The target is a DUF4833 domain-containing protein from Flavobacterium: MAQKDCNAYRNGKFKLVDAASKTTYLIERKGKLQTESIVGTSDKLDFIVNWIDDCTYSLTPTPKTQEFLKSDLVVYTKIIGINAKELVLVTYIKDVPNSEIEMKVQIID
The starting antibody is given as its heavy-chain and then light-chain variable domain, each numbered sequentially from its own first residue: VH: QVQLVQSGGGLVKPGGSLRLSCAASGFTYYKASMSWIRQAPGKGLEWVSDIHVLSGKTEYADFVKGRLTISRDNVKNSMYLHMNSLRVEDTAVYYCARAVEFLTVWGQGTLVTVSA VL: EIVMTQSPGTLSLSPGETATLSCRASQMVKSNFLAWYQQRRGQAPRLLIYGASNRYTDTPDRFRGSGSGTDFILTISRLEPEDFAVYYCQYDGGYPYTFGQGTKLEIK
Every structure here is a computed model, and every binding effect is a prediction drawn from such models, not a measurement.

The first step makes three heavy-chain mutations together, Ser33→Arg/Glu101→Leu/Phe102→Arg. Ser33, in CDR-H1, has no steady contact with the target. Glu101, in CDR-H3, packs against target Phe68 but sits close to target Asp43, which carries the same negative charge. Its neighbor Phe102 only grazes Asp43. With all three changes in place, predicted binding is greatly improved, and the triple mutant becomes the working design. In the model, Leu101 packs on target Asp43, Leu45 and Phe68, Arg102 forms a salt bridge with Asp43, and Arg33 lies along target Lys70 despite their like charges. Removing a negative charge near Asp43 and adding a positive one probably helps, but this step cannot divide the credit among the three.

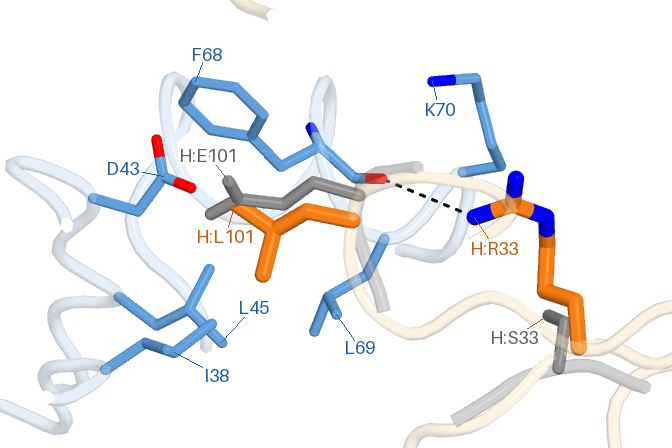
Heavy-chain Ser33→Arg and Glu101→Leu, with the old side chains in gray, the new ones in orange and target residues Ile38, Asp43, Leu45, Phe68, Leu69 and Lys70 in blue. Only one of the repeated predictions is pictured each time, with dashes for its possible hydrogen bonds; only those that persist from model to model count as bonds in the text.

The next step turns to CDR-H2 with heavy-chain Ser55→Asn. Ser55 is a small residue that lightly touches target Leu73 and Ile93. The mutant is a poorer predicted binder, so Ser55 stays. Asn55 does pack on Leu73, so contact alone does not account for the loss. One plausible reading is that a larger, more polar side chain is a poor match for these two nonpolar target residues.

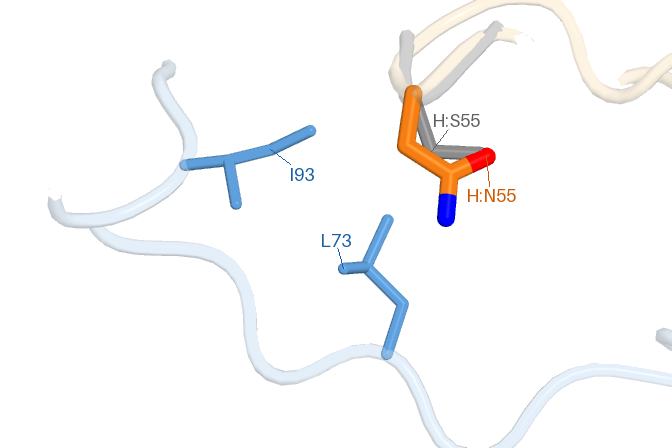
Heavy-chain Ser55→Asn beside target Leu73 and Ile93.

On the light chain, Asn32→Glu changes a CDR-L1 residue that packs against target Phe68. Predicted binding is improved, and Glu32 joins the working design. The new side chain still packs on Phe68, and no new contact appears. The modelled contacts therefore do not explain the gain.

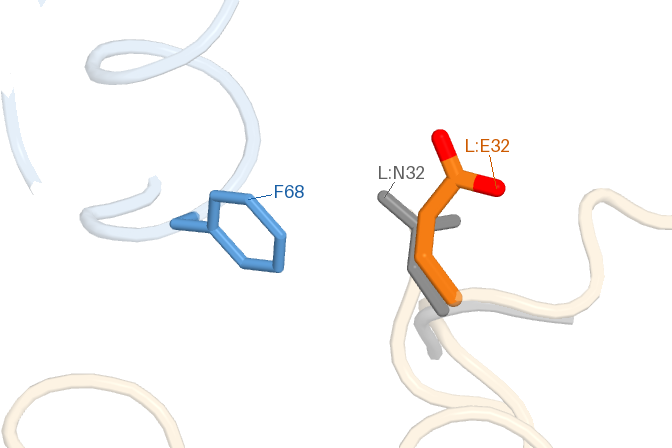
Light-chain Asn32→Glu beside target Phe68.

Heavy-chain Arg33→Ser now restores the starting residue at one of the three positions changed in the first step. In the working design, Arg33 packs on target Lys70, although both are positively charged. Taking it away reduces predicted binding, so Arg33 is kept. Ser33 again makes no steady contact with the target. This isolates the position: the long arginine side chain appears to be worth having, perhaps because its packing outweighs the repulsion from Lys70.

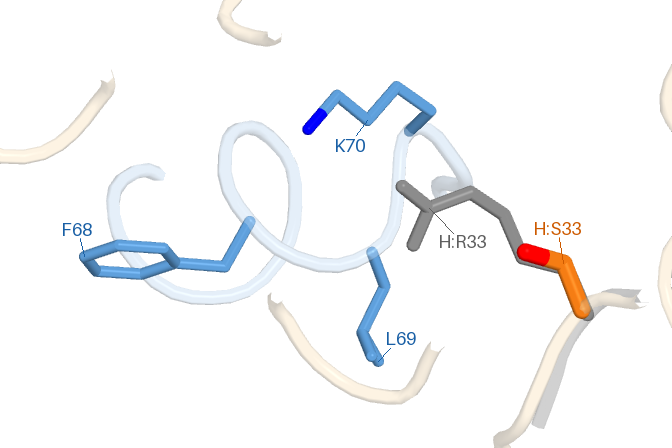
Heavy-chain Arg33→Ser, with target Phe68, Leu69 and Lys70.

Light-chain Gly93→Arg places a long, charged side chain in CDR-L3, where Gly93 just brushes target Lys70. The modelled interface deteriorates, and glycine remains. This happens even though Arg93 packs on Lys70 and its side chain hydrogen-bonds to the backbone of target Glu67 and Phe68. Elsewhere, heavy-chain His52 loses its hydrogen bonds to the backbone of target Leu69 and Lys70, and light-chain Tyr50 no longer packs on Asp43. The new contacts may simply not repay those losses.

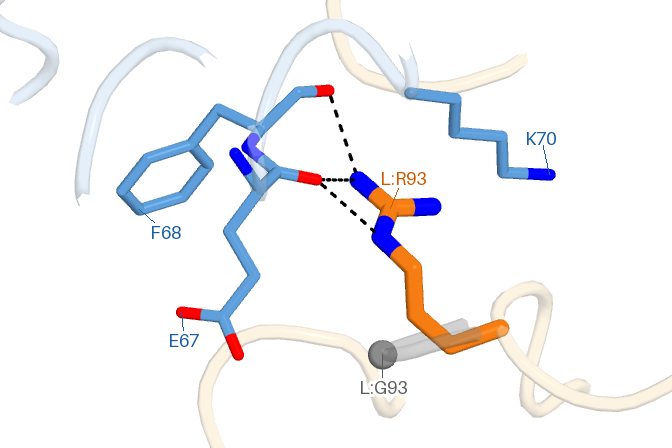
Light-chain Gly93→Arg, with target Glu67, Phe68 and Lys70.

Heavy-chain Lys31→Phe swaps a charged CDR-H1 residue for an aromatic one. Lys31 forms a salt bridge with target Glu36 and packs on target Phe47 and Leu69. Predicted binding is essentially unchanged, and the working design keeps Lys31. Phe31 holds the packing on Phe47 and Leu69 and adds Val75, but the salt bridge to Glu36 goes, as does the one between heavy-chain Arg98 and target Asp18. Nonpolar gains and charge losses may roughly cancel.

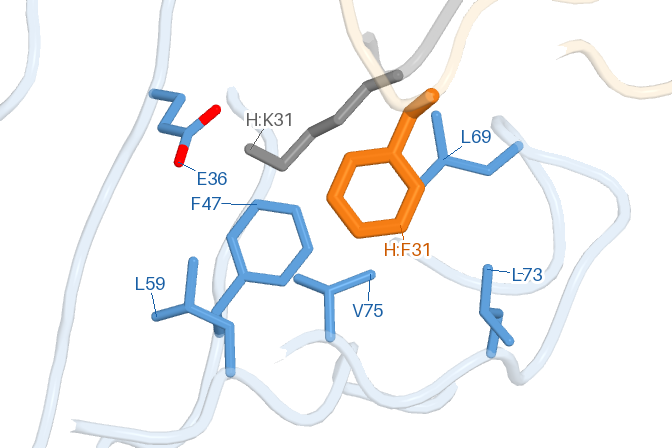
Heavy-chain Lys31→Phe, with target Glu36, Phe47, Leu59, Leu69, Leu73 and Val75.

Another step combines heavy-chain Arg33→Glu/Arg102→Ser with light-chain Tyr95→Phe. Arg33 packs on target Lys70, Arg102 is salt-bridged to Asp43, and Tyr95, in CDR-L3, also packs on Lys70. The combination is predicted to be severely damaging and is dropped. The model gives no reliable placement for the new side chains, so their contacts cannot be read. Losing the positive charge that faces Asp43 is a likely contributor, but the three effects cannot be separated.

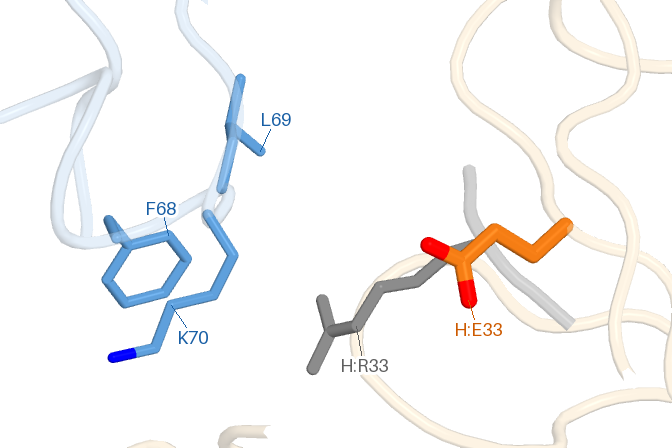
Heavy-chain Arg33→Glu, with target Phe68, Leu69 and Lys70.

Heavy-chain Tyr29→Val trims an aromatic CDR-H1 residue to a small nonpolar one. Tyr29 packs on target Leu16 and Tyr25 and hydrogen-bonds to Glu36. Predicted binding falls steeply, and Tyr29 is retained. The variant has no trustworthy modelled pose, so its own contacts remain unknown. Valine has neither the aromatic ring nor the hydroxyl group of tyrosine, which probably matters where a single side chain does both jobs.

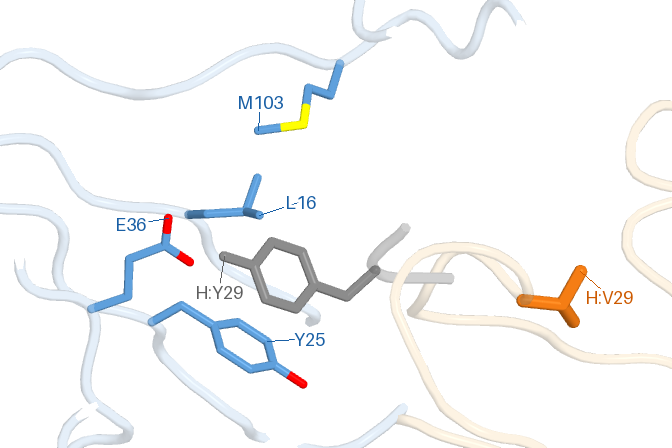
Heavy-chain Tyr29→Val, laid onto the earlier design's pose, with target Leu16, Tyr25, Glu36 and Met103.

Three heavy-chain mutations come together in Tyr29→Asn/Arg102→Lys/Val105→Phe. Tyr29 and Arg102 make the contacts already described, while Val105, in CDR-H3, lightly touches target Ser21. The trio is a far poorer predicted binder, and none of it is carried forward. Asn29 scarcely reaches Tyr25, and Phe105 packs on Ser21. Lys102 keeps its positive charge but leaves Asp43, packing on Phe68 near the like-charged Lys70. The lost contacts at positions 29 and 102 fit the decline, though no single mutation can be blamed.

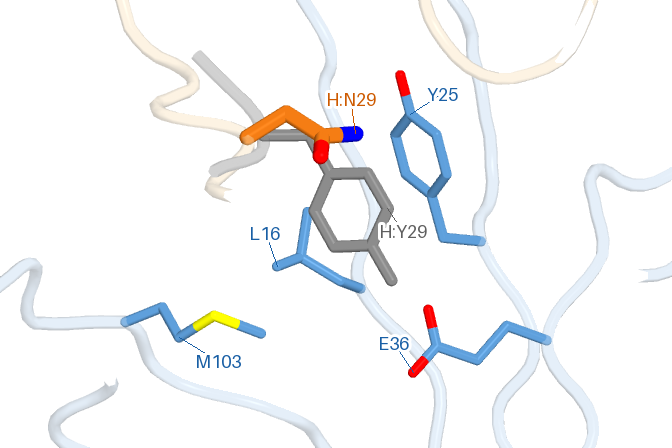
Heavy-chain Tyr29→Asn, with target Leu16, Tyr25, Glu36 and Met103.

Light-chain Phe33→Met replaces an aromatic CDR-L1 residue that packs on target Glu67 and Phe68. The change is predicted to be tolerated, with binding about the same, and the working design keeps Phe33. Met33 packs on the same two target residues. Here a sizeable nonpolar side chain seems to suffice, aromatic or not.

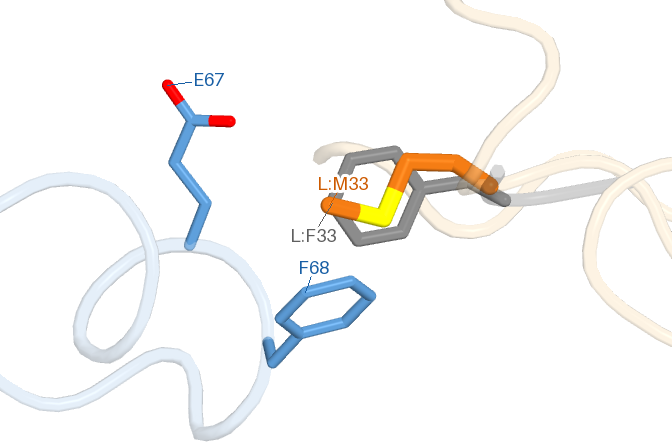
Light-chain Phe33→Met beside target Glu67 and Phe68.

Heavy-chain Arg102→Asn tests the CDR-H3 arginine by itself. Arg102 forms the salt bridge with target Asp43. Predicted binding is reduced, and arginine stays. Asn102 has no steady contact with the target. It is polar but uncharged and shorter, so it cannot replace the salt bridge, which is the likeliest reason for the loss.

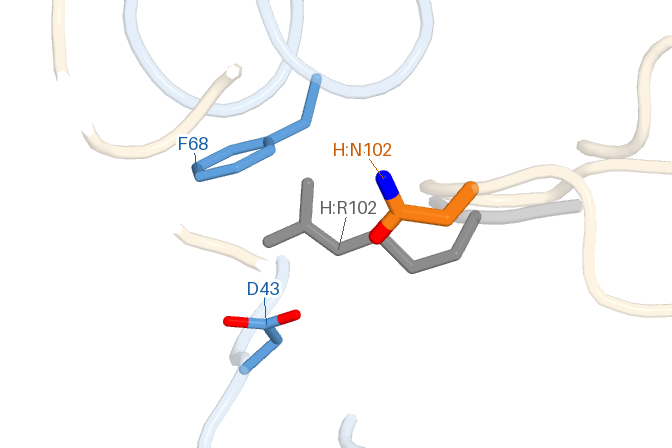
Heavy-chain Arg102→Asn, with target Asp43 and Phe68.

Next to it, heavy-chain Leu101→Arg puts a charged side chain where leucine packs on target Asp43, Leu45 and Phe68. The modelled interface deteriorates sharply, and Leu101 is kept. Arg101 touches only Phe68, while light-chain Glu32 and Phe33 both lose their packing on that same residue. A nonpolar side chain appears to suit this spot better than a long charged one, even with Asp43 close by.

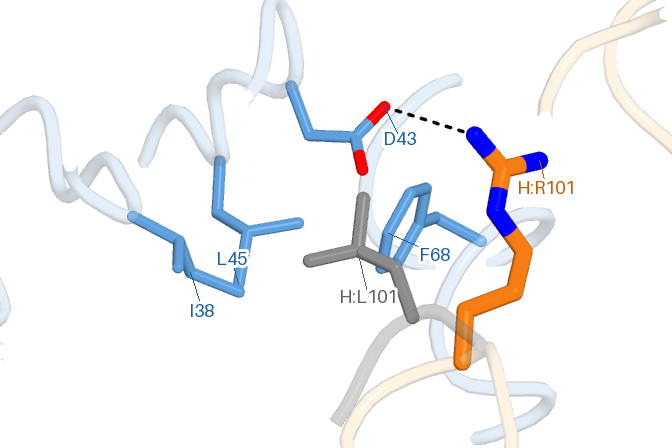
Heavy-chain Leu101→Arg, with target Ile38, Asp43, Leu45 and Phe68.

Heavy-chain Ser55→Phe returns to the CDR-H2 serine that lightly touches target Leu73 and Ile93. This mutation is predicted to be strongly damaging, and Ser55 remains. Phe55 packs on both target residues, so the contacts themselves do not show what goes wrong. Since asparagine also falls short here, bulk is a reasonable suspect.

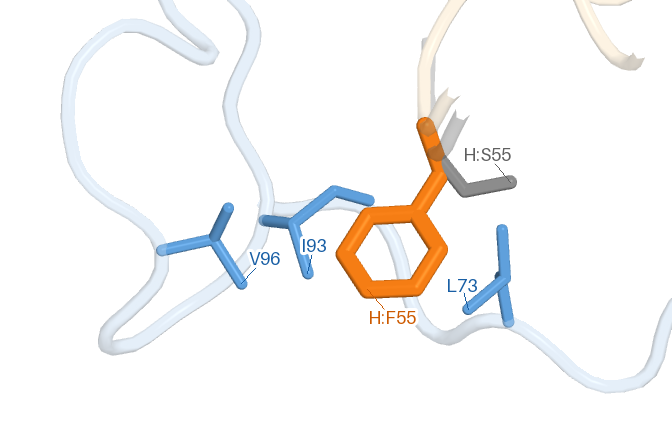
Heavy-chain Ser55→Phe, with target Leu73, Ile93 and Val96.

Another heavy-chain trio is Lys31→Thr/Leu101→Glu/Arg102→Phe. Lys31 bridges to target Glu36 and packs on Phe47 and Leu69, Leu101 packs on Asp43, Leu45 and Phe68, and Arg102 pairs with Asp43. Predicted binding is much reduced, and all three mutations are discarded. The modelled pose shifts. Thr31 reaches only Leu69, Glu101 sits near the like-charged Asp43, and Phe102 has no steady contact. Both salt bridges are gone, a plausible cause, but the shares of the three changes stay unknown.

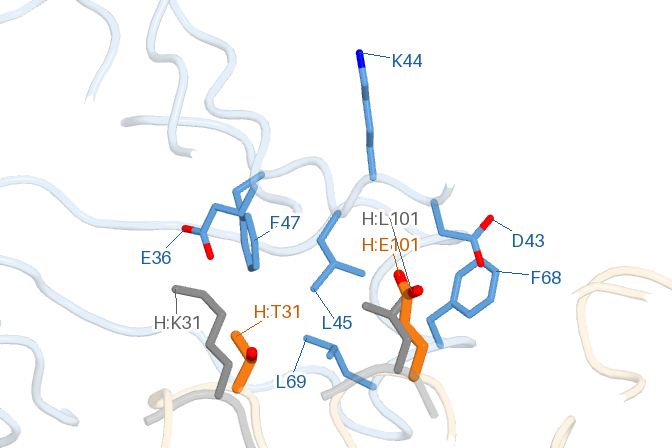
Heavy-chain Lys31→Thr and Leu101→Glu, with target Glu36, Asp43, Lys44, Leu45, Phe47, Phe68 and Leu69.

Heavy-chain Lys31→Leu exchanges the same CDR-H1 lysine, with its salt bridge to Glu36 and its packing on Phe47 and Leu69, for a nonpolar residue. The mutant is a better predicted binder, and Leu31 enters the working design. Leu31 still packs on Phe47 and Leu69, heavy-chain Tyr30 now hydrogen-bonds to Glu36, and Tyr29 gains packing on Met103. A nonpolar side chain plausibly suits Phe47 and Leu69, although the contacts do not settle why leucine outdoes phenylalanine.

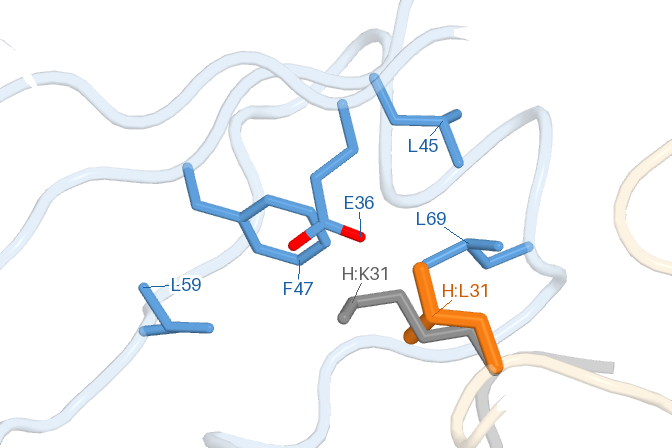
Heavy-chain Lys31→Leu, with target Glu36, Leu45, Phe47, Leu59 and Leu69.

Heavy-chain Leu54→Pro concerns a CDR-H2 residue that packs on target Val75, Thr91, Tyr92, Ile93 and Ile101. Predicted binding is reduced, and leucine stays. Pro54 touches only Ile93 and Ile101. New contacts arise elsewhere, including a hydrogen bond from heavy-chain Asn74 to the backbone of Asn98, but they do not seem to make up for the packing lost.

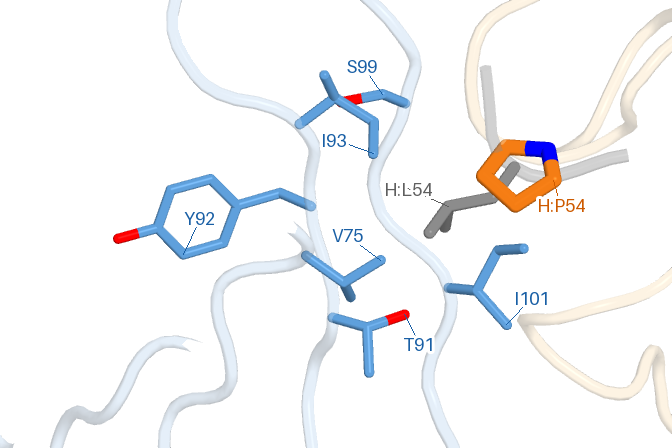
Heavy-chain Leu54→Pro, with target Val75, Thr91, Tyr92, Ile93, Ser99 and Ile101.

The best predicted binder is therefore the working design carrying heavy-chain Lys31→Leu/Ser33→Arg/Glu101→Leu/Phe102→Arg and light-chain Asn32→Glu, with a large predicted improvement over the start: VH: QVQLVQSGGGLVKPGGSLRLSCAASGFTYYLARMSWIRQAPGKGLEWVSDIHVLSGKTEYADFVKGRLTISRDNVKNSMYLHMNSLRVEDTAVYYCARAVLRLTVWGQGTLVTVSA VL: EIVMTQSPGTLSLSPGETATLSCRASQMVKSEFLAWYQQRRGQAPRLLIYGASNRYTDTPDRFRGSGSGTDFILTISRLEPEDFAVYYCQYDGGYPYTFGQGTKLEIK

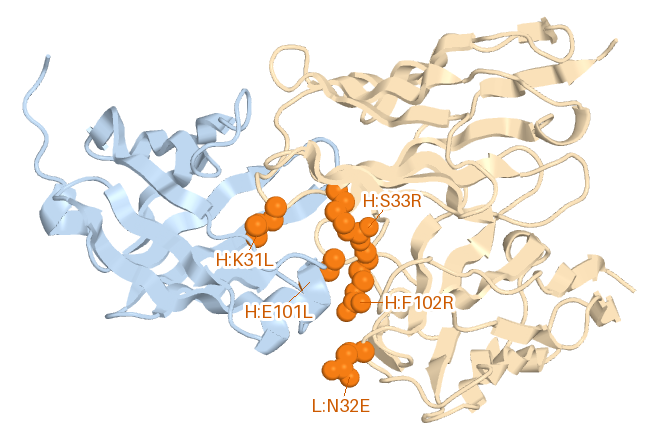
The whole final complex, with the target in pale blue, the antibody in pale orange and the side chains that differ from the start as orange spheres.

For this target, the predictions favor a heavy chain that pairs nonpolar packing with a few well-placed polar contacts. Position 29 wants tyrosine, which packs on Leu16 and Tyr25 and hydrogen-bonds to Glu36; valine fails clearly, and asparagine fares badly within a combination. Position 31 does best with leucine against Phe47 and Leu69, with lysine and phenylalanine about level behind it. Position 54 wants leucine's broad packing, while position 55 should stay small.

In CDR-H3, position 101 calls for a nonpolar residue such as leucine. Arginine is harmful there, and glutamate appears only in weaker designs that differ at other positions too. Position 102 favors arginine facing Asp43; asparagine alone is worse, and lysine, serine and phenylalanine were seen only in failing combinations. Arginine at position 33 helps beside Lys70, despite the like charge.

On the light chain, position 33 accepts phenylalanine or methionine against Phe68, position 32 prefers glutamate for reasons the contacts leave open, and position 93 is better left as glycine. The broader caution is that added contacts do not guarantee a better prediction: bulk at heavy-chain position 55 and a long charged side chain at light-chain position 93 both gain contacts and still lose ground.